Substitutions in a 70-residue minibinder against a Legionella coiled-coil protein

The target is a coiled-coil protein from Legionella, possibly one domain of a longer chain. The binder is a 70-residue minibinder with three helices.

Target sequence: MPFYPDKKTDELFEFLNDMLLHELVALNHSYGPHFEALEDKIERTEQDIRGDQEQLVALQERYDALERQSIAEAEKRKEAFASLPGNGAERYLQLGFFGVFSVADSQQGKVSIEIKKIKERIKNNETQLSDLIEEKKASMDELIIVNSVLALKRKRVETDHLELSSSSSPTLRN
Starting design: MTIAEYRARARAALAELDPERARRAMERVLREGDREYGGDPRWRALRRKYARLLLYIHPEFEDSPVLRAP

Here is the predicted structure of the unmutated complex.
Amino acid sequence: MPFYPDKKTDELFEFLNDMLLHELVALNHSYGPHFEALEDKIERTEQDIRGDQEQLVALQERYDALERQSIAEAEKRKEAFASLPGNGAERYLQLGFFGVFSVADSQQGKVSIEIKKIKERIKNNETQLSDLIEEKKASMDELIIVNSVLALKRKRVETDHLELSSSSSPTLRN
Amino acid sequence: MTIAEYRARARAALAELDPERARRAMERVLREGDREYGGDPRWRALRRKYARLLLYIHPEFEDSPVLRAP
Repeated sequence: MPFYPDKKTDELFEFLNDMLLHELVALNHSYGPHFEALEDKIERTEQDIRGDQEQLVALQERYDALERQSIAEAEKRKEAFASLPGNGAERYLQLGFFGVFSVADSQQGKVSIEIKKIKERIKNNETQLSDLIEEKKASMDELIIVNSVLALKRKRVETDHLELSSSSSPTLRN
Repeated sequence: MTIAEYRARARAALAELDPERARRAMERVLREGDREYGGDPRWRALRRKYARLLLYIHPEFEDSPVLRAP
């Protein structure tokens, strides 16, 4: 959040012009810690996204490996079923639970849940990153105005110093 | 001097009231850190951060070779 989010450009310029030079210098320096905190949040959010993207790739590879394993298990069950004596009902009784269970299918379901969780976390962090970048942009736009007024006030002080030195002479404006 | 101590000096340079004094102090910190830690990723990250922060506050120094270095 910039320091004056509710002030439009002209309102902000007038407000800053009413500040004393030393107050405006202090305001300018308050942007240091502000941007430091903002940059740290942006960097951390970017790191979290990259870490999750790497983990997502690994989970997708594991999902694909489990799919290949599930296919291989199904082929072994089909071969075992075909080699058993008896009719279909007798063969199903001989295979029992092992005839329909797949360890790879069970693990694939768990990995799918993890993939969904990570995708949602990435989406949420991408939204946060966008918000932080917008806040940084707004704060930079505000600082541009602050720096413009600061430059004008510094020039006025320099000019007033020169006029004060000249006004100590006997010559007066009237 | 440790990287943490260079960070503290960089923060002090940002707090300098006079823009030219701030620029000189920051450039000195960055040059010294580059000399001592030029290949360290931790230093490279801090260097980019504090050079950027100085230029946000004092954009008149955007042409400084030390502040612009990657």

The starting design lies along helical surfaces of the target. From its first helix, R7 and R11 form salt bridges with target E36. In the loop that follows, the backbone of E16 hydrogen-bonds to H29 and L17 packs against H29, while P19, opening helix 2, rests on R154. Helix 3 supplies the rest: K49 pairs with D40, Y50 hydrogen-bonds to E36, R52 pairs with E39 but sits near the like charge of K136, L53 covers F35 and E36, and Y56 packs on F35, K136 and M140 while hydrogen-bonding to E39 and K136. Nothing here has been measured in a laboratory: structures and outcomes alike are computed, each effect being called from a structure prediction model's own rating of the interface.

The first mutant, A15E/L17E, places two acids near target H29. A15, late in helix 1, only grazes H29, whereas L17 packs on it. The mutant is predicted to weaken binding by a large margin, and the starting design remains the current lead. The model no longer settles on a trustworthy placement, so no new contacts can be read. One possible reason is that L17E swaps an apolar side chain for a charged one, though the pair is not separated.

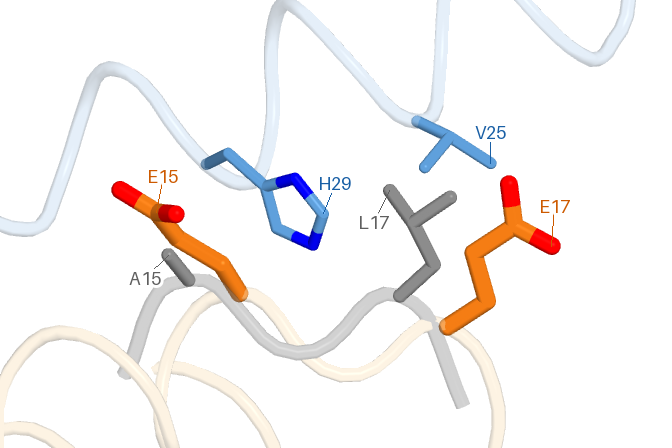
A15E/L17E near target V25 and H29, with old side chains in gray, new ones in orange and target residues in blue. Only one of the repeated predictions is pictured each time, with dashes for its possible hydrogen bonds; the description keeps to bonds found in a majority of the models.

A15E/A45R keeps the acid at position 15 and adds an arginine in helix 3, where A45 has no lasting contact with the target. Binding is again predicted to weaken, plainly but less severely, and the lead is unchanged. E15 still just grazes H29, while R45 gains a salt bridge with target E43. The contacts do not explain the loss; they show only that an added salt bridge need not bring a predicted gain.

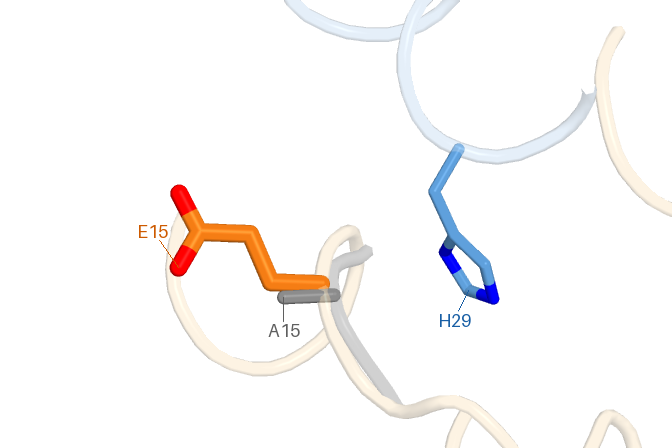
The A15E substitution beside target H29.

L14I/A15R changes two neighbors at the end of helix 1, both of which touch H29 only lightly. This mutant is predicted to weaken binding greatly, so it is set aside. Its placement is too uncertain to yield contacts. Such slight contacts in the lead do not account for so large a drop.

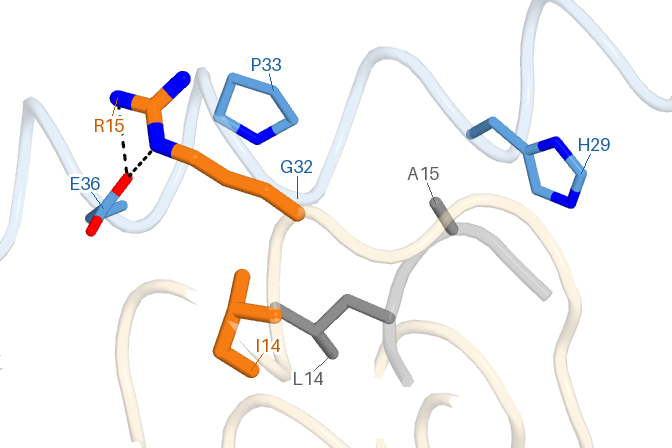
L14I/A15R with target H29, G32, P33 and E36.

K49Q/L53Y moves to helix 3, where K49 forms a salt bridge with D40 and L53 packs on F35 and E36. A strong weakening of binding is predicted, and the starting design still leads. No reliable pose emerges. Glutamine carries no charge to pair with D40, which may contribute, but L53Y could matter as much.

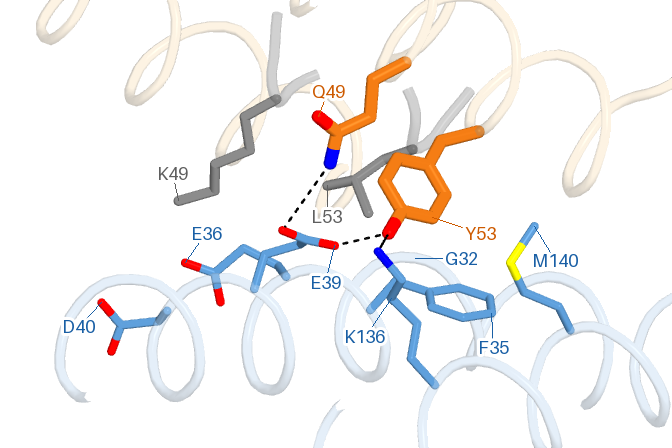
K49Q/L53Y with target G32, F35, E36, E39, D40, K136 and M140.

R52A/Y56F removes a charge and a hydroxyl from helix 3. R52 pairs with E39 close to K136; Y56 packs on F35, K136 and M140 and hydrogen-bonds to E39 and K136. The mutant is predicted to strengthen binding and becomes the current lead. The whole pose shifts. A52 has no steady contact, while F56 packs on M140, L143 and I144, and its backbone hydrogen-bonds to N147. R7 now pairs with E43 and R11 reaches D40, but the E16 and K49 contacts with H29 and D40 disappear. The apolar F56 ring suits its new, largely apolar surroundings, though the shift leaves the credit shared.

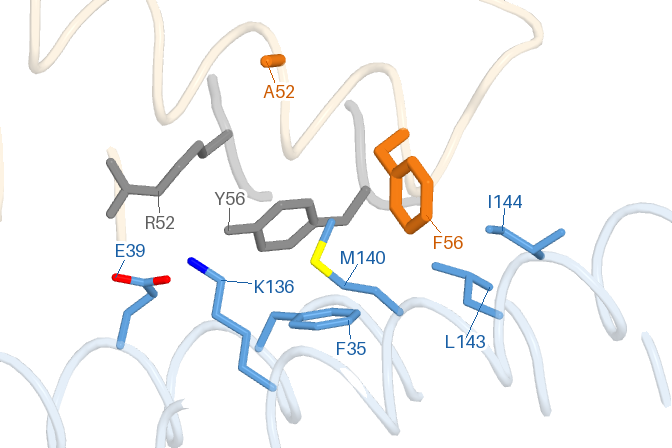
R52A/Y56F with target F35, E39, K136, M140, L143 and I144.

R11K/A15E/Y50N/I57E is built on that lead. There, R11 forms salt bridges with E36, D40 and E43, A15 packs on E36, and Y50 lightly touches E39. I57, near the end of helix 3, packs on Y31, F35 and L143, with its backbone hydrogen-bonded to N28 and N147. Binding is predicted to weaken sharply, and the lead stands. The model offers no dependable pose. A likely contributor is I57E, which puts a charge among mostly apolar neighbors.

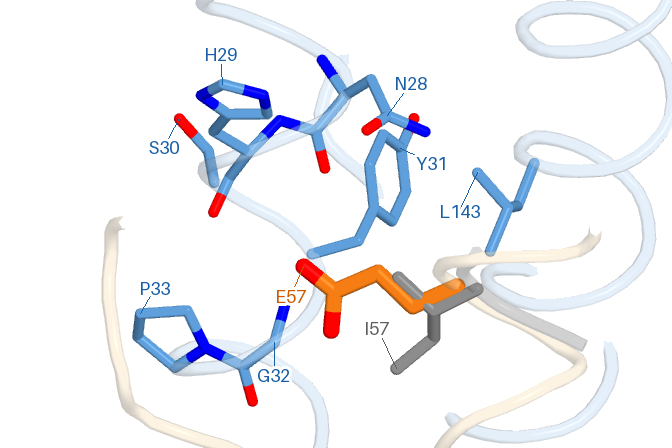
I57E laid onto the earlier design's pose, with target N28, H29, S30, Y31, G32, P33 and L143.

R11W/L14V alters two helix 1 residues: R11, with its three acidic partners, and L14, which packs on F35 and E36. The predicted effect is a large weakening, and neither substitution is kept. The new contacts cannot be read with confidence. Tryptophan has no positive charge to offer E36, D40 and E43, a plausible part of the loss.

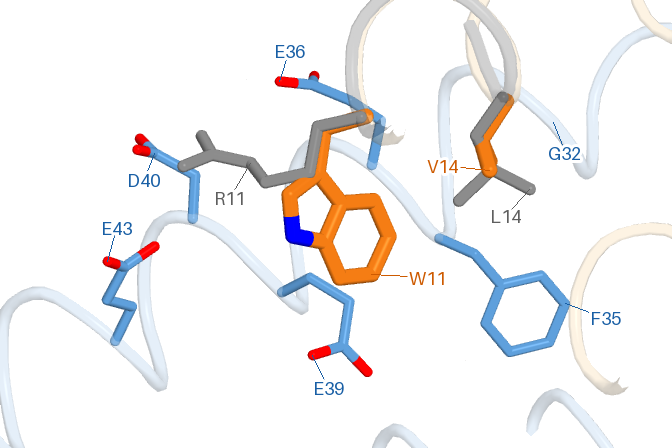
R11W/L14V laid onto the earlier design's pose, with target G32, F35, E36, E39, D40 and E43.

F56Y/I57L restores the tyrosine at 56, where F56 packs on M140, L143 and I144, and exchanges one apolar residue for another at 57. This mutant is predicted to strengthen binding and takes over as the current lead, still with A52. The pose shifts again. Y56 packs on F35, K136 and M140, hydrogen-bonds to E39 and K136, and keeps its backbone bond to N147. L57 packs on Y31 and G32, its backbone bonded to N28. L17, P19 and K49 regain H29, R154 and D40, while R7 loses E43 and R11 loses D40. The tyrosine hydroxyl, able to hydrogen-bond to polar neighbors, may help, but I57L and the shift may too.

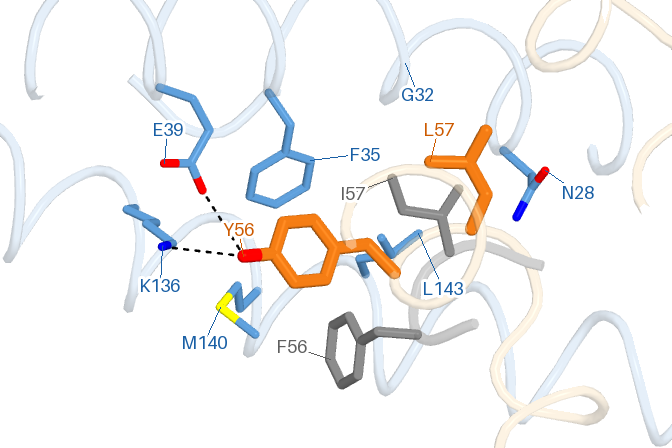
F56Y/I57L with target N28, G32, F35, E39, K136, M140 and L143.

L14F/E60P pairs a bulkier residue in helix 1 with a proline in the C-terminal loop. L14 lightly touches H29, and E60 lightly touches R154. The mutant is predicted to weaken binding severely, leaving the lead in place. No convincing pose is found, and the faint contacts of the old residues do not explain the scale of the effect.

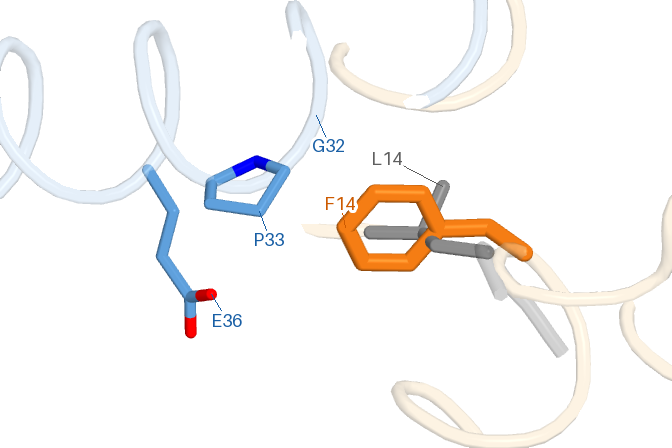
L14F with target G32, P33 and E36.

K49N/L57S replaces the lysine that pairs with D40 and the leucine that packs on Y31 and G32. Binding is predicted to weaken greatly, and both original residues stay. The placement is again unreliable. Asparagine is uncharged and serine is small and polar, so each could give up what its predecessor provides.

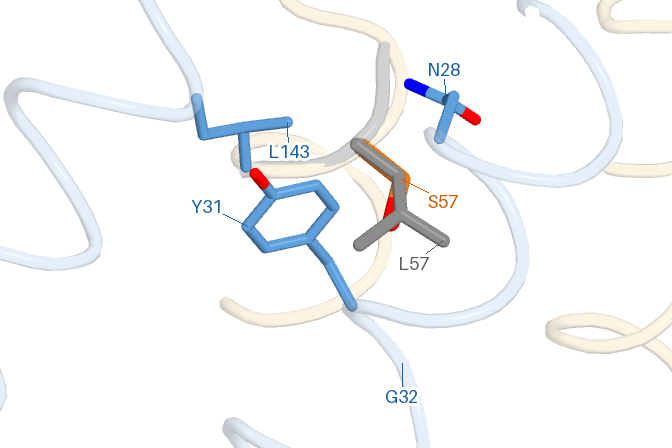
L57S laid onto the earlier design's pose, with target N28, Y31, G32 and L143.

E16Q/Y50Q/Y56M/L57R makes four substitutions. E16 lightly touches H29, Y50 packs on and hydrogen-bonds to E36, and Y56 and L57 hold the contacts described for the current lead. A large weakening is predicted, and the lead does not change. No interface can be read from the result. L57R, a charge in place of an apolar side chain, is one probable cause among four.

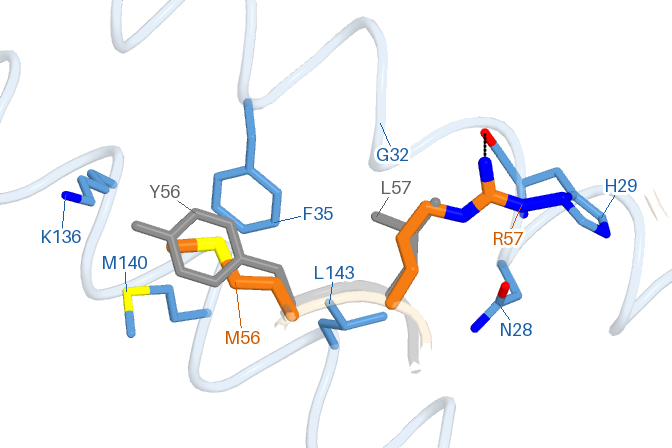
Y56M/L57R with target N28, H29, G32, F35, K136, M140 and L143.

E16S/P19E/K49Y/L57T also changes four positions: E16 beside H29, P19 on R154, K49 paired with D40, and L57 on Y31 and G32. This mutant is predicted to weaken binding by a wide margin and is not carried forward. Its pose is uncertain. Tyrosine at 49 cannot form the salt bridge with D40, which may account for some of the loss.

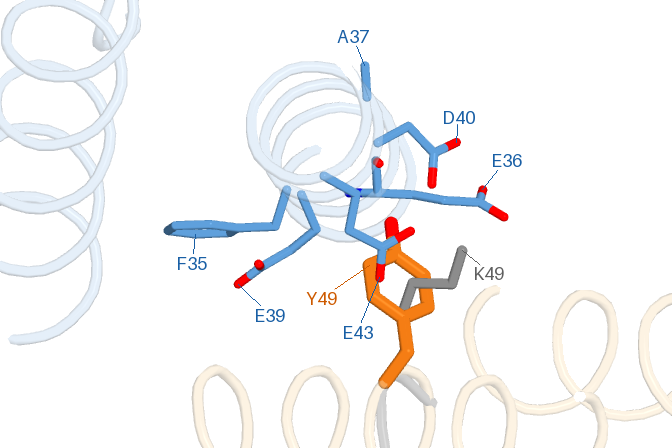
K49Y laid onto the earlier design's pose, with target F35, E36, A37, E39, D40 and E43.

L17V/H58Q makes two modest changes. L17 packs on H29, and H58, in the C-terminal loop, lightly touches N28. Binding is predicted to weaken, though not drastically, and L17 and H58 are retained. V17 still packs on H29 and Q58 still brushes N28, but P19 loses R154. Valine is smaller than leucine and may fill the space less well.

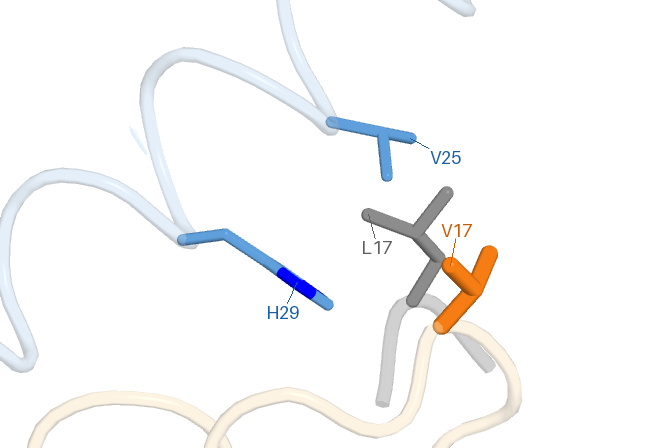
L17V with target V25 and H29.

Y50M/L57N replaces Y50, which hydrogen-bonds to E36 and packs on it, and L57, which packs on Y31 and G32. The mutant is predicted to weaken binding strongly, and the lead holds. The model gives no sound pose. Asparagine puts a polar group where an apolar one sat, and methionine lacks the tyrosine hydroxyl; either may contribute.

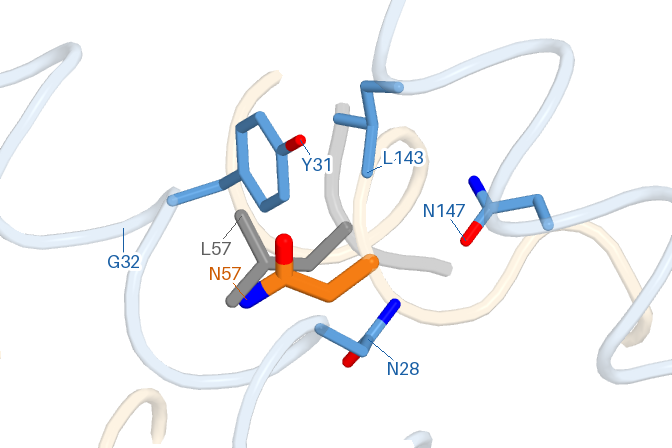
L57N with target N28, Y31, G32, L143 and N147.

R7Y/R11I/L17I/H58F removes two arginines and changes two loop residues. R7 lightly touches E36, R11 packs on it and forms a salt bridge, L17 packs on H29, and H58 grazes N28. Binding is predicted to weaken heavily, so the lead is untouched. Contacts cannot be assigned. Losing two positive charges near E36 is a reasonable partial explanation.

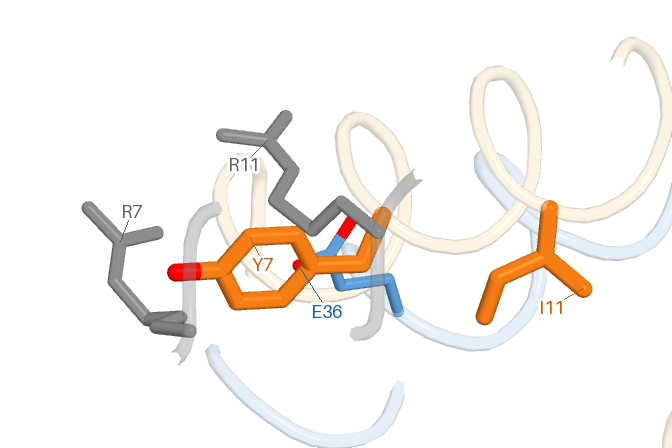
R7Y/R11I laid onto the earlier design's pose, with target E36.

R11K/A15E/A52R/L54F keeps a positive charge at 11, puts an acid at 15, returns arginine to 52 and enlarges 54. R11 pairs with E36 and A15 grazes H29, while A52 and L54 have no steady contact. The mutant is predicted to strengthen binding and becomes the current lead. K11 and F54 make no steady contact, E15 grazes H29, and R52 pairs with E39. K49 adds packing and a salt bridge with E36, Y56 adds packing on E39, and L17 leaves H29. The opposite charges of R52 and E39 offer one likely reason, but four substitutions share the result.

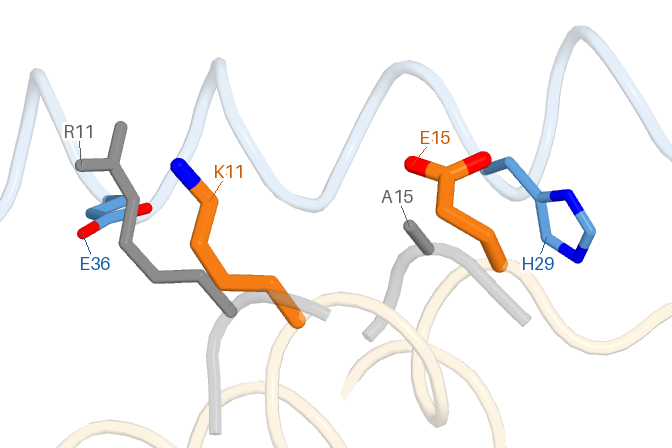
R11K/A15E with target H29 and E36.

This last lead is the overall best, and it is predicted to bind far more strongly than the starting design. It differs from that design by R11K, A15E, L54F and I57L.

Final design: MTIAEYRARAKAALEELDPERARRAMERVLREGDREYGGDPRWRALRRKYARLFLYLHPEFEDSPVLRAP

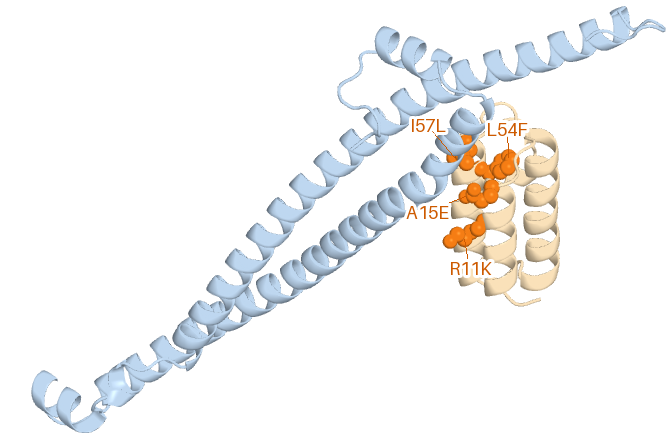
The whole final complex, with the target in pale blue, the binder in pale orange and side chains that differ from the start as orange spheres.

Taken together, the predictions favor a binder whose third helix carries most of the interface. Every mutant combines substitutions, so these lessons remain provisional. Position 57 favors an apolar side chain: isoleucine and leucine both appear in leads, while E, S, R, T and N appear only in mutants that fare much worse. Position 49 favors lysine, facing target E36 and D40; Q, N and Y all coincide with large losses. At 56 an aromatic ring is favored, with tyrosine adding hydrogen bonds to E39 and K136. Y50 and L53 are best kept, since no replacement tried there accompanies a gain. R52 suits E39, yet alanine also appears in two leads, so it is helpful at most. In helix 1, a positive charge at 11 is the safer choice, although K11 makes no steady contact in the final pose. Leucine is favored at 14 and 17, where even similar apolar replacements accompany losses. Position 15 is ambiguous, as glutamate occurs in both weaker and stronger mutants. The main things to avoid are polar or charged groups at 57, loss of the charge at 49, and the assumption that one extra salt bridge, as with R45, improves the whole.